Designing a minibinder against a UspA domain-containing protein

The target is a UspA domain-containing protein, or possibly one domain of it: MKNLLVCIDDSTYTRSVVDHAAWAAQRLHAGVELLHAIDRHPERPATTDLSGSIGMDTDQALLNELAGLDEQRSRLAMARGHQLLDAAKADLQQRGIAEVRDCLRHGNLVDLLEDEQAAHDLLVLGKRGEAADFARLHLGGTLERVLRASTRPVLVASRAFQPIDKVLLAFDGSPSSRKAVDLVARNPLFAGLECHVVMAATEDRAATVHMDWAHTLLDALEITHRTEIIPGNAEEVIGGYVERHGIDLLVLGAYGHSRIRELLLGSTTTALIRRCLVPALLVR

The starting binder has 92 residues: SEEVEKQKEDLIEWMEDYIGENYPELKDKVKKYIDKIKEKLDKNDFEEAIKYLEELKDYVKKKIKGDDAEFLVKILNYIKKQFEKELEKEKQ

Computed backbone of the complex, before any changes:
């Protein structure tokens, strides 16, 4: 991982996104590209010729006023976007991140990420966006669409950054969770961190075989770790473990391998992101 | 002991799949090494299994570079140590 794509907006998560990006970039010795997407109102037709009876001067004056207001909003959005990017760039540079670029784009965030992700190794974004009051219900929708479109691991920043020492890998034996074990075992992002691997399952032969694979791989790579199979609902087991053991980062295989090409998030993954107060790394 | 054998076979098969996915041009040759290792394990011939494991390790070092080579070599060395432990048990 050498390049991070960091999505910032004008939200309560902006500071935390920058803090998590700094943490990741420092550990990976990576460059950062900051992206701010301006979500334009759909351009309203300046003219709707439905009346025909209103005087042309009145219609023209109204159309000119509406165009002027739209232009002013665009200028303010661009100015604010540059202010956000400039502040974030300065902060990252003060923290010693050598290569920081910024990018202001017009358009839908999901489409912009699909275009940009091939040039980057890790995406960083906040749990909630600019429309915070209602986006916390839709944040799962926008976040879900980003995760569906992403071919890269995604770091979802929590509300506030805390030092990361303990990592929990939510493991279920699926291909994506096996890739998550491989990532935790090999990637410099996790170097020196305390690794916990937890499976929410009845401790039967199938669960034990899956966990033995994870244990053997981590042991072969000399990664200090602990493993535990805990019966119960996955959301309650993983969420409770995070709380009881002071976990600082949750690592999830984002997609079940049950024949889903639609790149849908599992309901457990979505619930854990909403429930837990810690950042989450989602691995495909 | 039977569980230990299954753990090592699962790790070997995972490694074969990893190489096949990331280095598809090596897939057939790697499969040949792994099939020979499994054949010797089925016969409890750990001495010959170690021999083919070392040949696979040399092939990986020759064909794969960088962090992936170091990663795979660590796994192969771990498996070799497990086979050496089983070979020592046979002397008892």
């Amino acid at each position: 991982m050498k390049n991070l794509l960091v999505c910032i907006d004008d939200s309560t998560y902006t500071r935390s996104v920058v803090d998590h990006a700094a943490w990741a970039a420092q550990r990976l010795h990576a460059g950062v590209e900051l992206l701010h997407a301006i979500d334009r109102h759909p351009e309203r037709p300046a003219t709707t010729d439905l009346s025909g009876s209103i005087g042309m001067d009145t219609d023209q004056a109204l159309l000119n006023e509406l165009a002027g207001l739209d232009e002013q909003r665009s200028r303010l959005a661009m100015a604010r976007g540059h202010q956000l990017l400039d502040a974030a760039k300065a902060d990252l540079q003060q923290r010693g991140i050598a290569e920081v670029r910024d990018c202001l784009r017009h358009g839908n965030l999901v489409d912009l990420l699909e275009d940009e992700q091939a040039a980057h190794d890790l995406l960083v974004l906040g749990k909630r966006g600019e429309a915070a009051d209602f986006a916390r219900l839709h944040l799962g929708g926008t976040l879900e669409r980003v995760l569906r479109a992403s071919t890269r691991p995604v770091l979802v920043a929590s509300r506030a950054f805390q030092p990361i020492d303990k990592v929990l890998l939510a493991f279920d034996g699926s291909p994506s969770s096996r890739k998550a074990v491989d990532l935790v075992a090999r990637n410099p992002l996790f170097a020196g961190l305390e690794c916990h691997v937890v499976m929410a399952a009845t401790e039967d032969r199938a669960a034990t075989v899956h966990m033995d694979w994870a244990h053997t791989l981590l042991d072969a790579l000399e990664i200090t770790h602990r493993t535990e199979i805990i019966p119960g609902n996955a959301e309650e087991v993983i969420g409770g473990y995070v709380e009881r053991h002071g976990i600082d980062l949750l690592v999830l295989g984002a997609y079940g391998h049950s024949r889903i090409r639609e790149l849908l998030l599992g309901s457990t993954t979505t619930a854990l992101i909403r429930r837990c107060l810690v950042p989450a790394l989602l691995v495909r | 002991s039977e569980e230990v054998e299954k753990q090592k076979e699962d790790l070997i098969e995972w490694m074969e799949d990893y190489i096949g996915e990331n280095y598809p041009e090596l897939k057939d040759k790697v499969k040949k090494y792994i099939d020979k290792i499994k054949e010797k394990l089925d016969k409890n011939d750990f001495e010959e299994a170690i021999k083919y494991l070392e040949e696979l390790k040399d092939y990986v070092k020759k064909k794969i570079k960088g962090d992936d080579a170091e990663f795979l070599v660590k796994i192969l060395n771990y498996i070799k140590k497990q086979f050496e432990k089983e070979l020592e048990k046979e002397k008892q």

The site is a mostly helical patch of the target, where Trp213, Thr216, Leu217, Ala220 and Leu221 offer a largely nonpolar surface alongside the charged Asp182, Arg186 and Asp219. The binder meets it with helices 1 and 4. All structures and outcomes here are computed rather than measured. Each design is made from, and compared with, the best one so far, called the reference.

1. What happens with arginine in place of the binder's Gln7 and aspartate in place of its Phe71? Prediction: The design ranks better. On helix 1, Gln7 rests against the target's Asp212, whereas Arg7 forms a salt bridge with it and also reaches Thr216. On helix 4, Asp71 keeps phenylalanine's contacts with the target's Arg186 and Leu221 and adds a salt bridge to Arg186. Nearby, the binder's Leu11 picks up target Ala220, and its Trp14 trades contact with target Trp213 for a hydrogen bond to Asp182. Binder Ile75 leaves target Leu217, and binder Lys6 no longer sits near the target's like-charged Arg205. Better charge pairing is a plausible cause, though neither change can be credited alone. Both are carried forward.

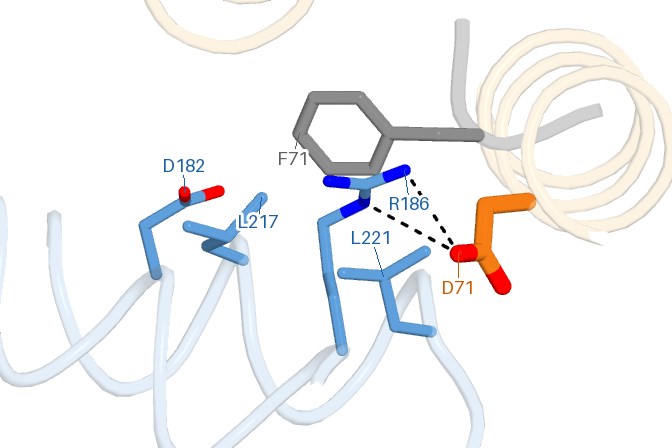
Aspartate in place of binder Phe71, with the old side chain gray, the new one orange, and target Asp182, Arg186, Leu217 and Leu221 blue. In every panel, a dashed line is a polar contact in that particular model; the discussion ignores those that don't recur across predictions.

2. How does valine in place of the binder's Ile75 fare? Prediction: The ranking is about the same. Both side chains lie against the target's Leu221 from helix 4, so isoleucine's extra carbon seems dispensable. The binder's Tyr78 loses its hydrogen bond and packing with target Asp219, at no evident net cost. The reference keeps Ile75.

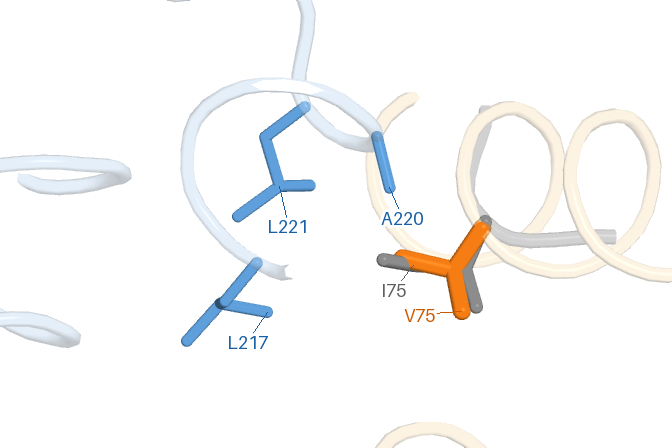
Valine in place of binder Ile75, beside target Leu217, Ala220 and Leu221.

3. What does phenylalanine in place of Tyr18, on the binder's helix 1, do? Prediction: The modelled interface improves. Tyrosine both leans on the target's Arg186 and hydrogen-bonds to it, while phenylalanine keeps only the packing. A hydroxyl must give up water to bond at an interface, and this one may not repay that cost. Phe18 enters the reference.

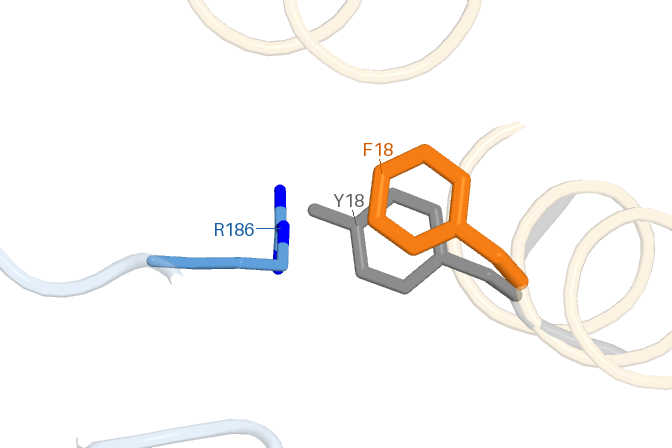
Phenylalanine in place of binder Tyr18, next to target Arg186.

4. What about histidine in place of the binder's Asn22? Prediction: This design comes out ahead. Neither side chain holds a lasting contact with the target from this part of helix 1, so the contacts do not explain the gain. His22 is kept.

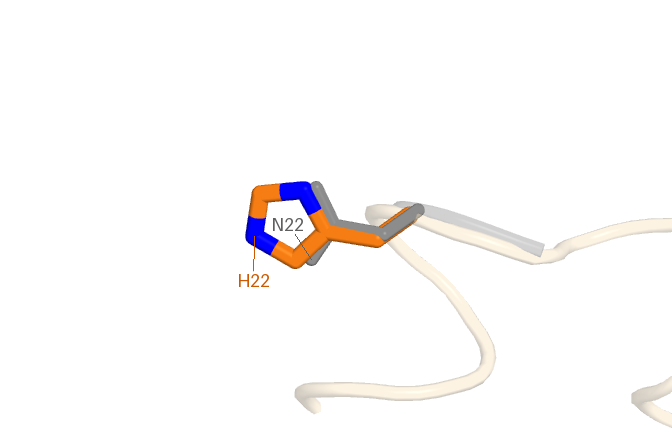
Histidine in place of binder Asn22, with no target residue near enough to draw.

5. What follows from valine in place of Ile75 together with glutamate in place of Lys85, both on the binder's helix 4? Prediction: The pair is computed to be favorable. Val75 preserves the contact with target Leu221, and position 85 has no regular partner on the target before or after. Valine made little difference in design 2, which hints that the charge reversal matters, but Glu85 is not tested alone and the contacts offer no explanation. Both changes join the reference.

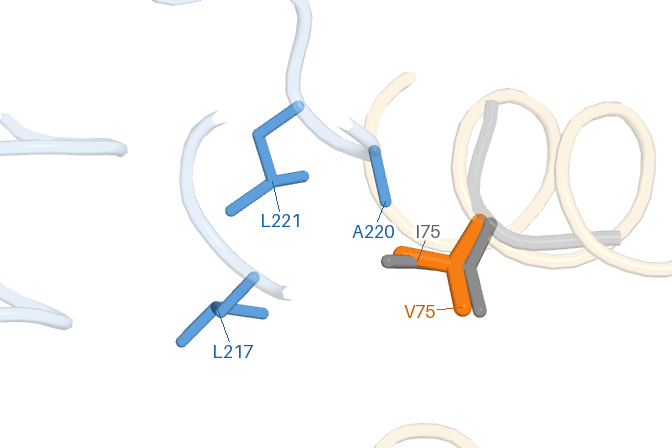
Valine in place of binder Ile75, shown with target Leu217, Ala220 and Leu221.

6. How does the binder respond to methionine in place of its Phe18? Prediction: The modelled interaction gets stronger. The phenylalanine ring sits against the target's Arg186, while methionine only grazes it. A slimmer, flexible side chain may leave that arginine more room to pair with the binder's Asp68 and Asp71, although the contacts do not establish this. Met18 is carried forward.

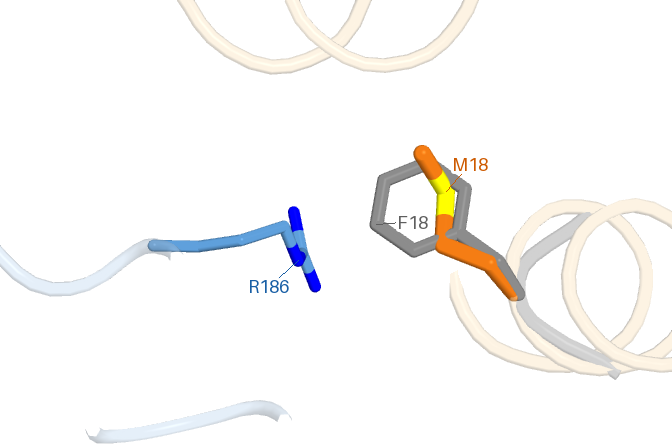
Methionine in place of binder Phe18, near target Arg186.

7. Does serine in place of the binder's Lys65 make a difference? Prediction: The ranking hardly moves. This loop position makes no persistent contact with the target as either residue, which fits its indifference to the lost charge. Lys65 stays.

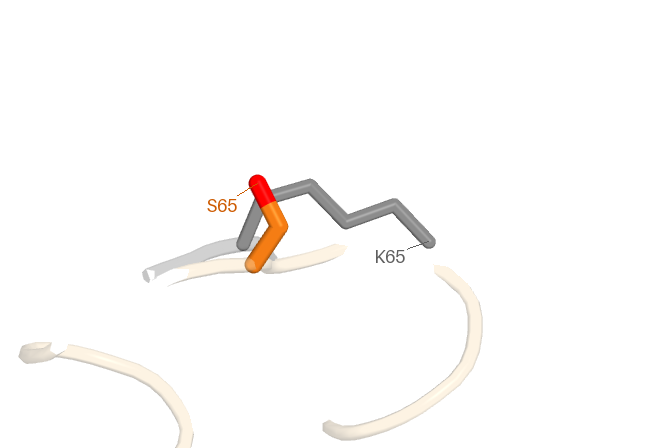
Serine in place of binder Lys65, with no target residue in drawing range.

8. What is the effect of lysine in place of Tyr78, on the binder's helix 4? Prediction: The design ranks far worse. Tyrosine lies across the target's Asp219 and Ala220. Lysine still touches Ala220 and forms a salt bridge with Asp219, but the binder's Leu11 loses contact with target Leu217. The broad ring probably supplies packing that a thin, mobile chain cannot replace, even with a matching charge. The reference keeps Tyr78.

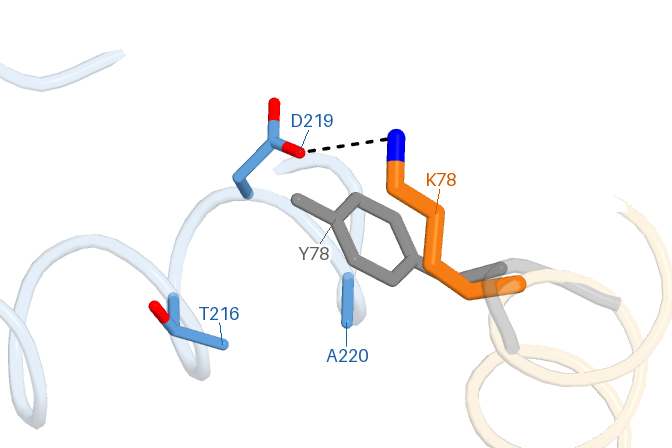
Lysine in place of binder Tyr78, with target Thr216, Asp219 and Ala220.

9. What comes of glycine in place of Asp10 plus phenylalanine in place of Met18, both on the binder's helix 1? Prediction: The combination comes out behind. Asp10 rests on the target's Trp213, which glycine scarcely reaches, and Phe18 restores the packing against target Arg186. Phenylalanine undoes the gain of design 6 and could account for the decline by itself. Glycine may also cost packing and helix stability, but its share is unknown. Neither change is kept.

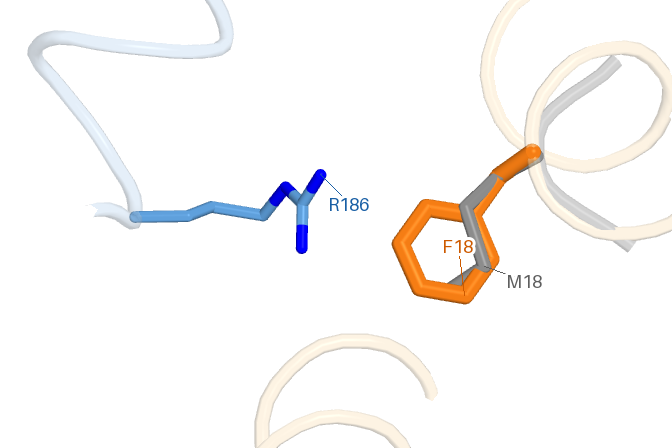
Phenylalanine in place of binder Met18, beside target Arg186.

10. How does glutamine in place of Trp14, on the binder's helix 1, turn out? Prediction: The modelled interface deteriorates sharply. Tryptophan hydrogen-bonds to the target's Asp182 while nestling against Arg186 and Leu217. With glutamine, the binder cannot be placed reliably, so its new contacts are unknown. Glutamine can donate a hydrogen bond too, but presumably lacks the shape and nonpolar surface this spot needs. Trp14 remains.

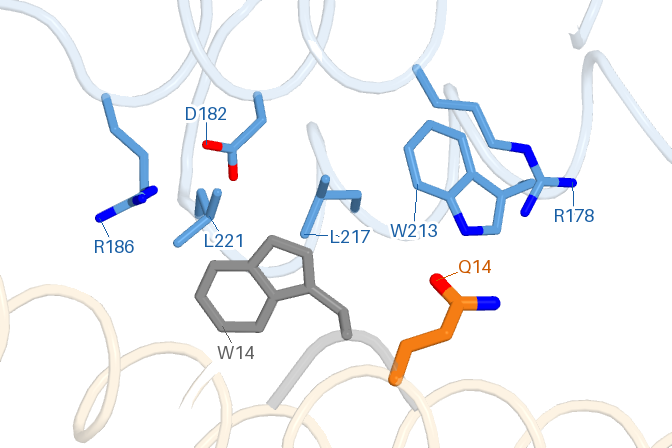
Glutamine in place of binder Trp14, laid onto the earlier design's pose among target Arg178, Asp182, Arg186, Trp213, Leu217 and Leu221.

11. What happens with glutamine in place of the binder's Glu84? Prediction: The design ranks roughly level with the reference. The change removes a negative charge from helix 4, at a position where neither residue steadily engages the target. It is not adopted.

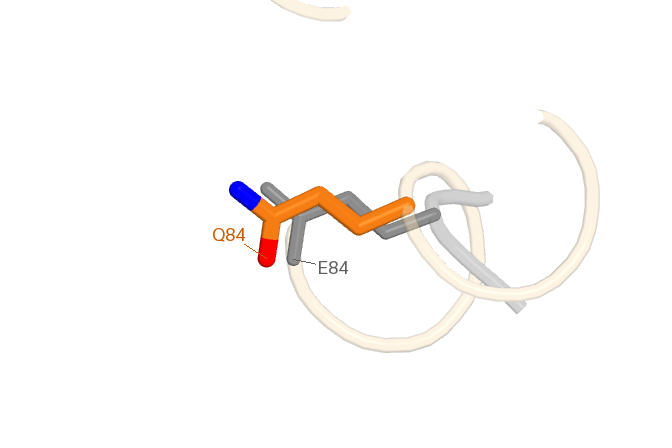
Glutamine in place of binder Glu84, with no target residue close enough to show.

12. What does lysine in place of the binder's Glu47 do? Prediction: The modelled interaction is essentially unchanged. This position is on helix 3, outside the two contacting helices, and neither charge finds a consistent partner on the target. Glu47 stays.

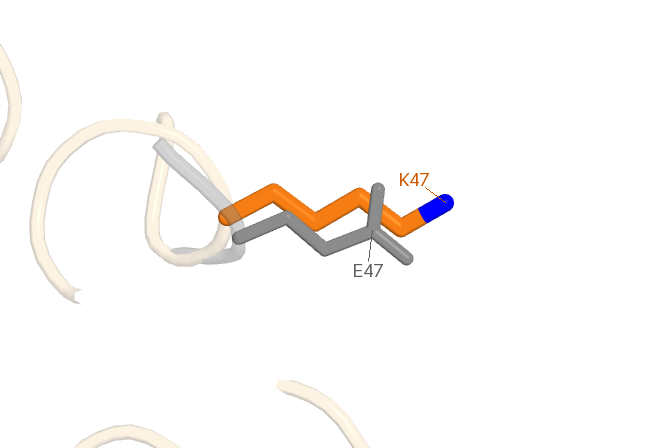
Lysine in place of binder Glu47, with no target residue near enough to appear.

13. How does arginine in place of the binder's Lys81 compare? Prediction: The change is computed to be about neutral. It preserves a positive charge on helix 4, and neither side chain settles against the target. The reference keeps Lys81.

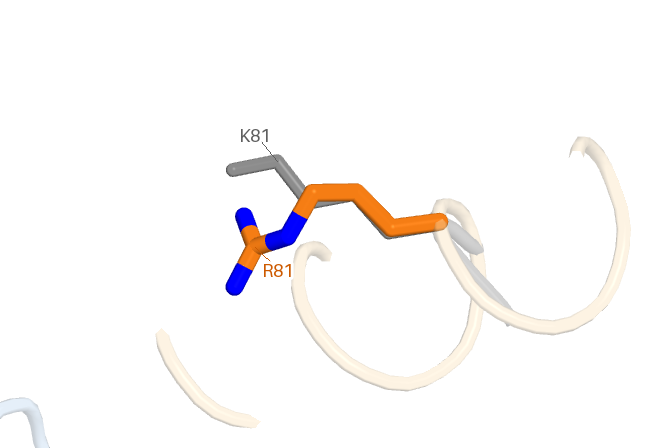
Arginine in place of binder Lys81, with the target too distant to draw.

14. What about phenylalanine in place of the binder's Trp14? Prediction: The change is computed to be strongly unfavorable. As with glutamine, no dependable bound arrangement emerges. Phenylalanine is aromatic, but it has less surface to offer the target's Arg186 and Leu217 and no ring NH for Asp182. Together, the two replacements suggest that this position needs tryptophan's large ring, perhaps along with its hydrogen bond. Trp14 is retained.

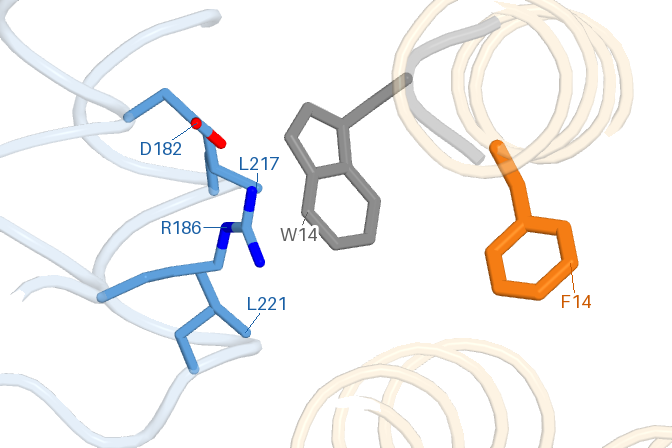
Phenylalanine in place of binder Trp14, laid onto the earlier design's pose with target Asp182, Arg186, Leu217 and Leu221.

The best overall is design 6, which carries Arg7, Met18, His22, Asp71, Val75 and Glu85. It ranks far better than the start, and its interface is predicted with confidence.

Its sequence is: SEEVEKRKEDLIEWMEDMIGEHYPELKDKVKKYIDKIKEKLDKNDFEEAIKYLEELKDYVKKKIKGDDAEDLVKVLNYIKKQFEEELEKEKQ

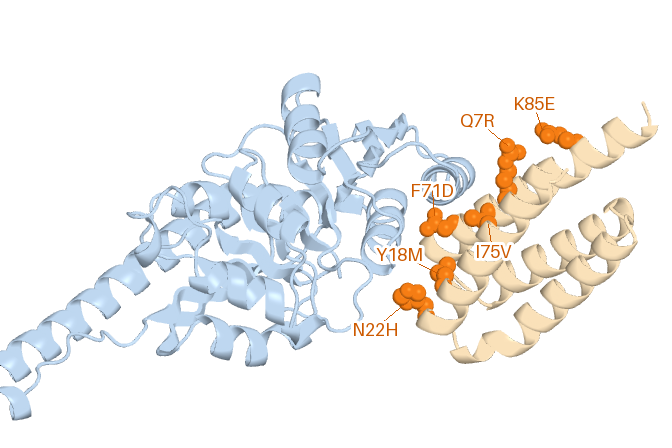
The whole final complex, with the target pale blue, the binder pale orange and the side chains that differ from the start as orange spheres.

So what does this target want from a binder? The predictions favor two aromatic anchors: tryptophan at binder position 14, against the target's Asp182, Arg186 and Leu217, and tyrosine at 78, over the target's Asp219 and Ala220. Aliphatic side chains cover the nonpolar patch, with binder Leu11 on target Thr216, Leu217 and Ala220, and either valine or isoleucine at binder position 75 on target Leu221.

Around that core, the favored design pairs two acidic residues, Asp68 and Asp71, with the target's Arg186. The binder's Arg7 contacts target Thr216, though its earlier salt bridge is no longer seen. Binder Asp10 meets target Trp213, and binder Lys74 lies along target Leu221 and Glu222. At binder position 18, methionine ranks above phenylalanine, and phenylalanine above tyrosine. Most changes away from the interface matter little, although His22 helps for reasons the contacts do not show.

The predictions argue against returning a ring to binder position 18 and, most strongly, against shrinking Trp14 or trading the ring of Tyr78 for a lysine salt bridge.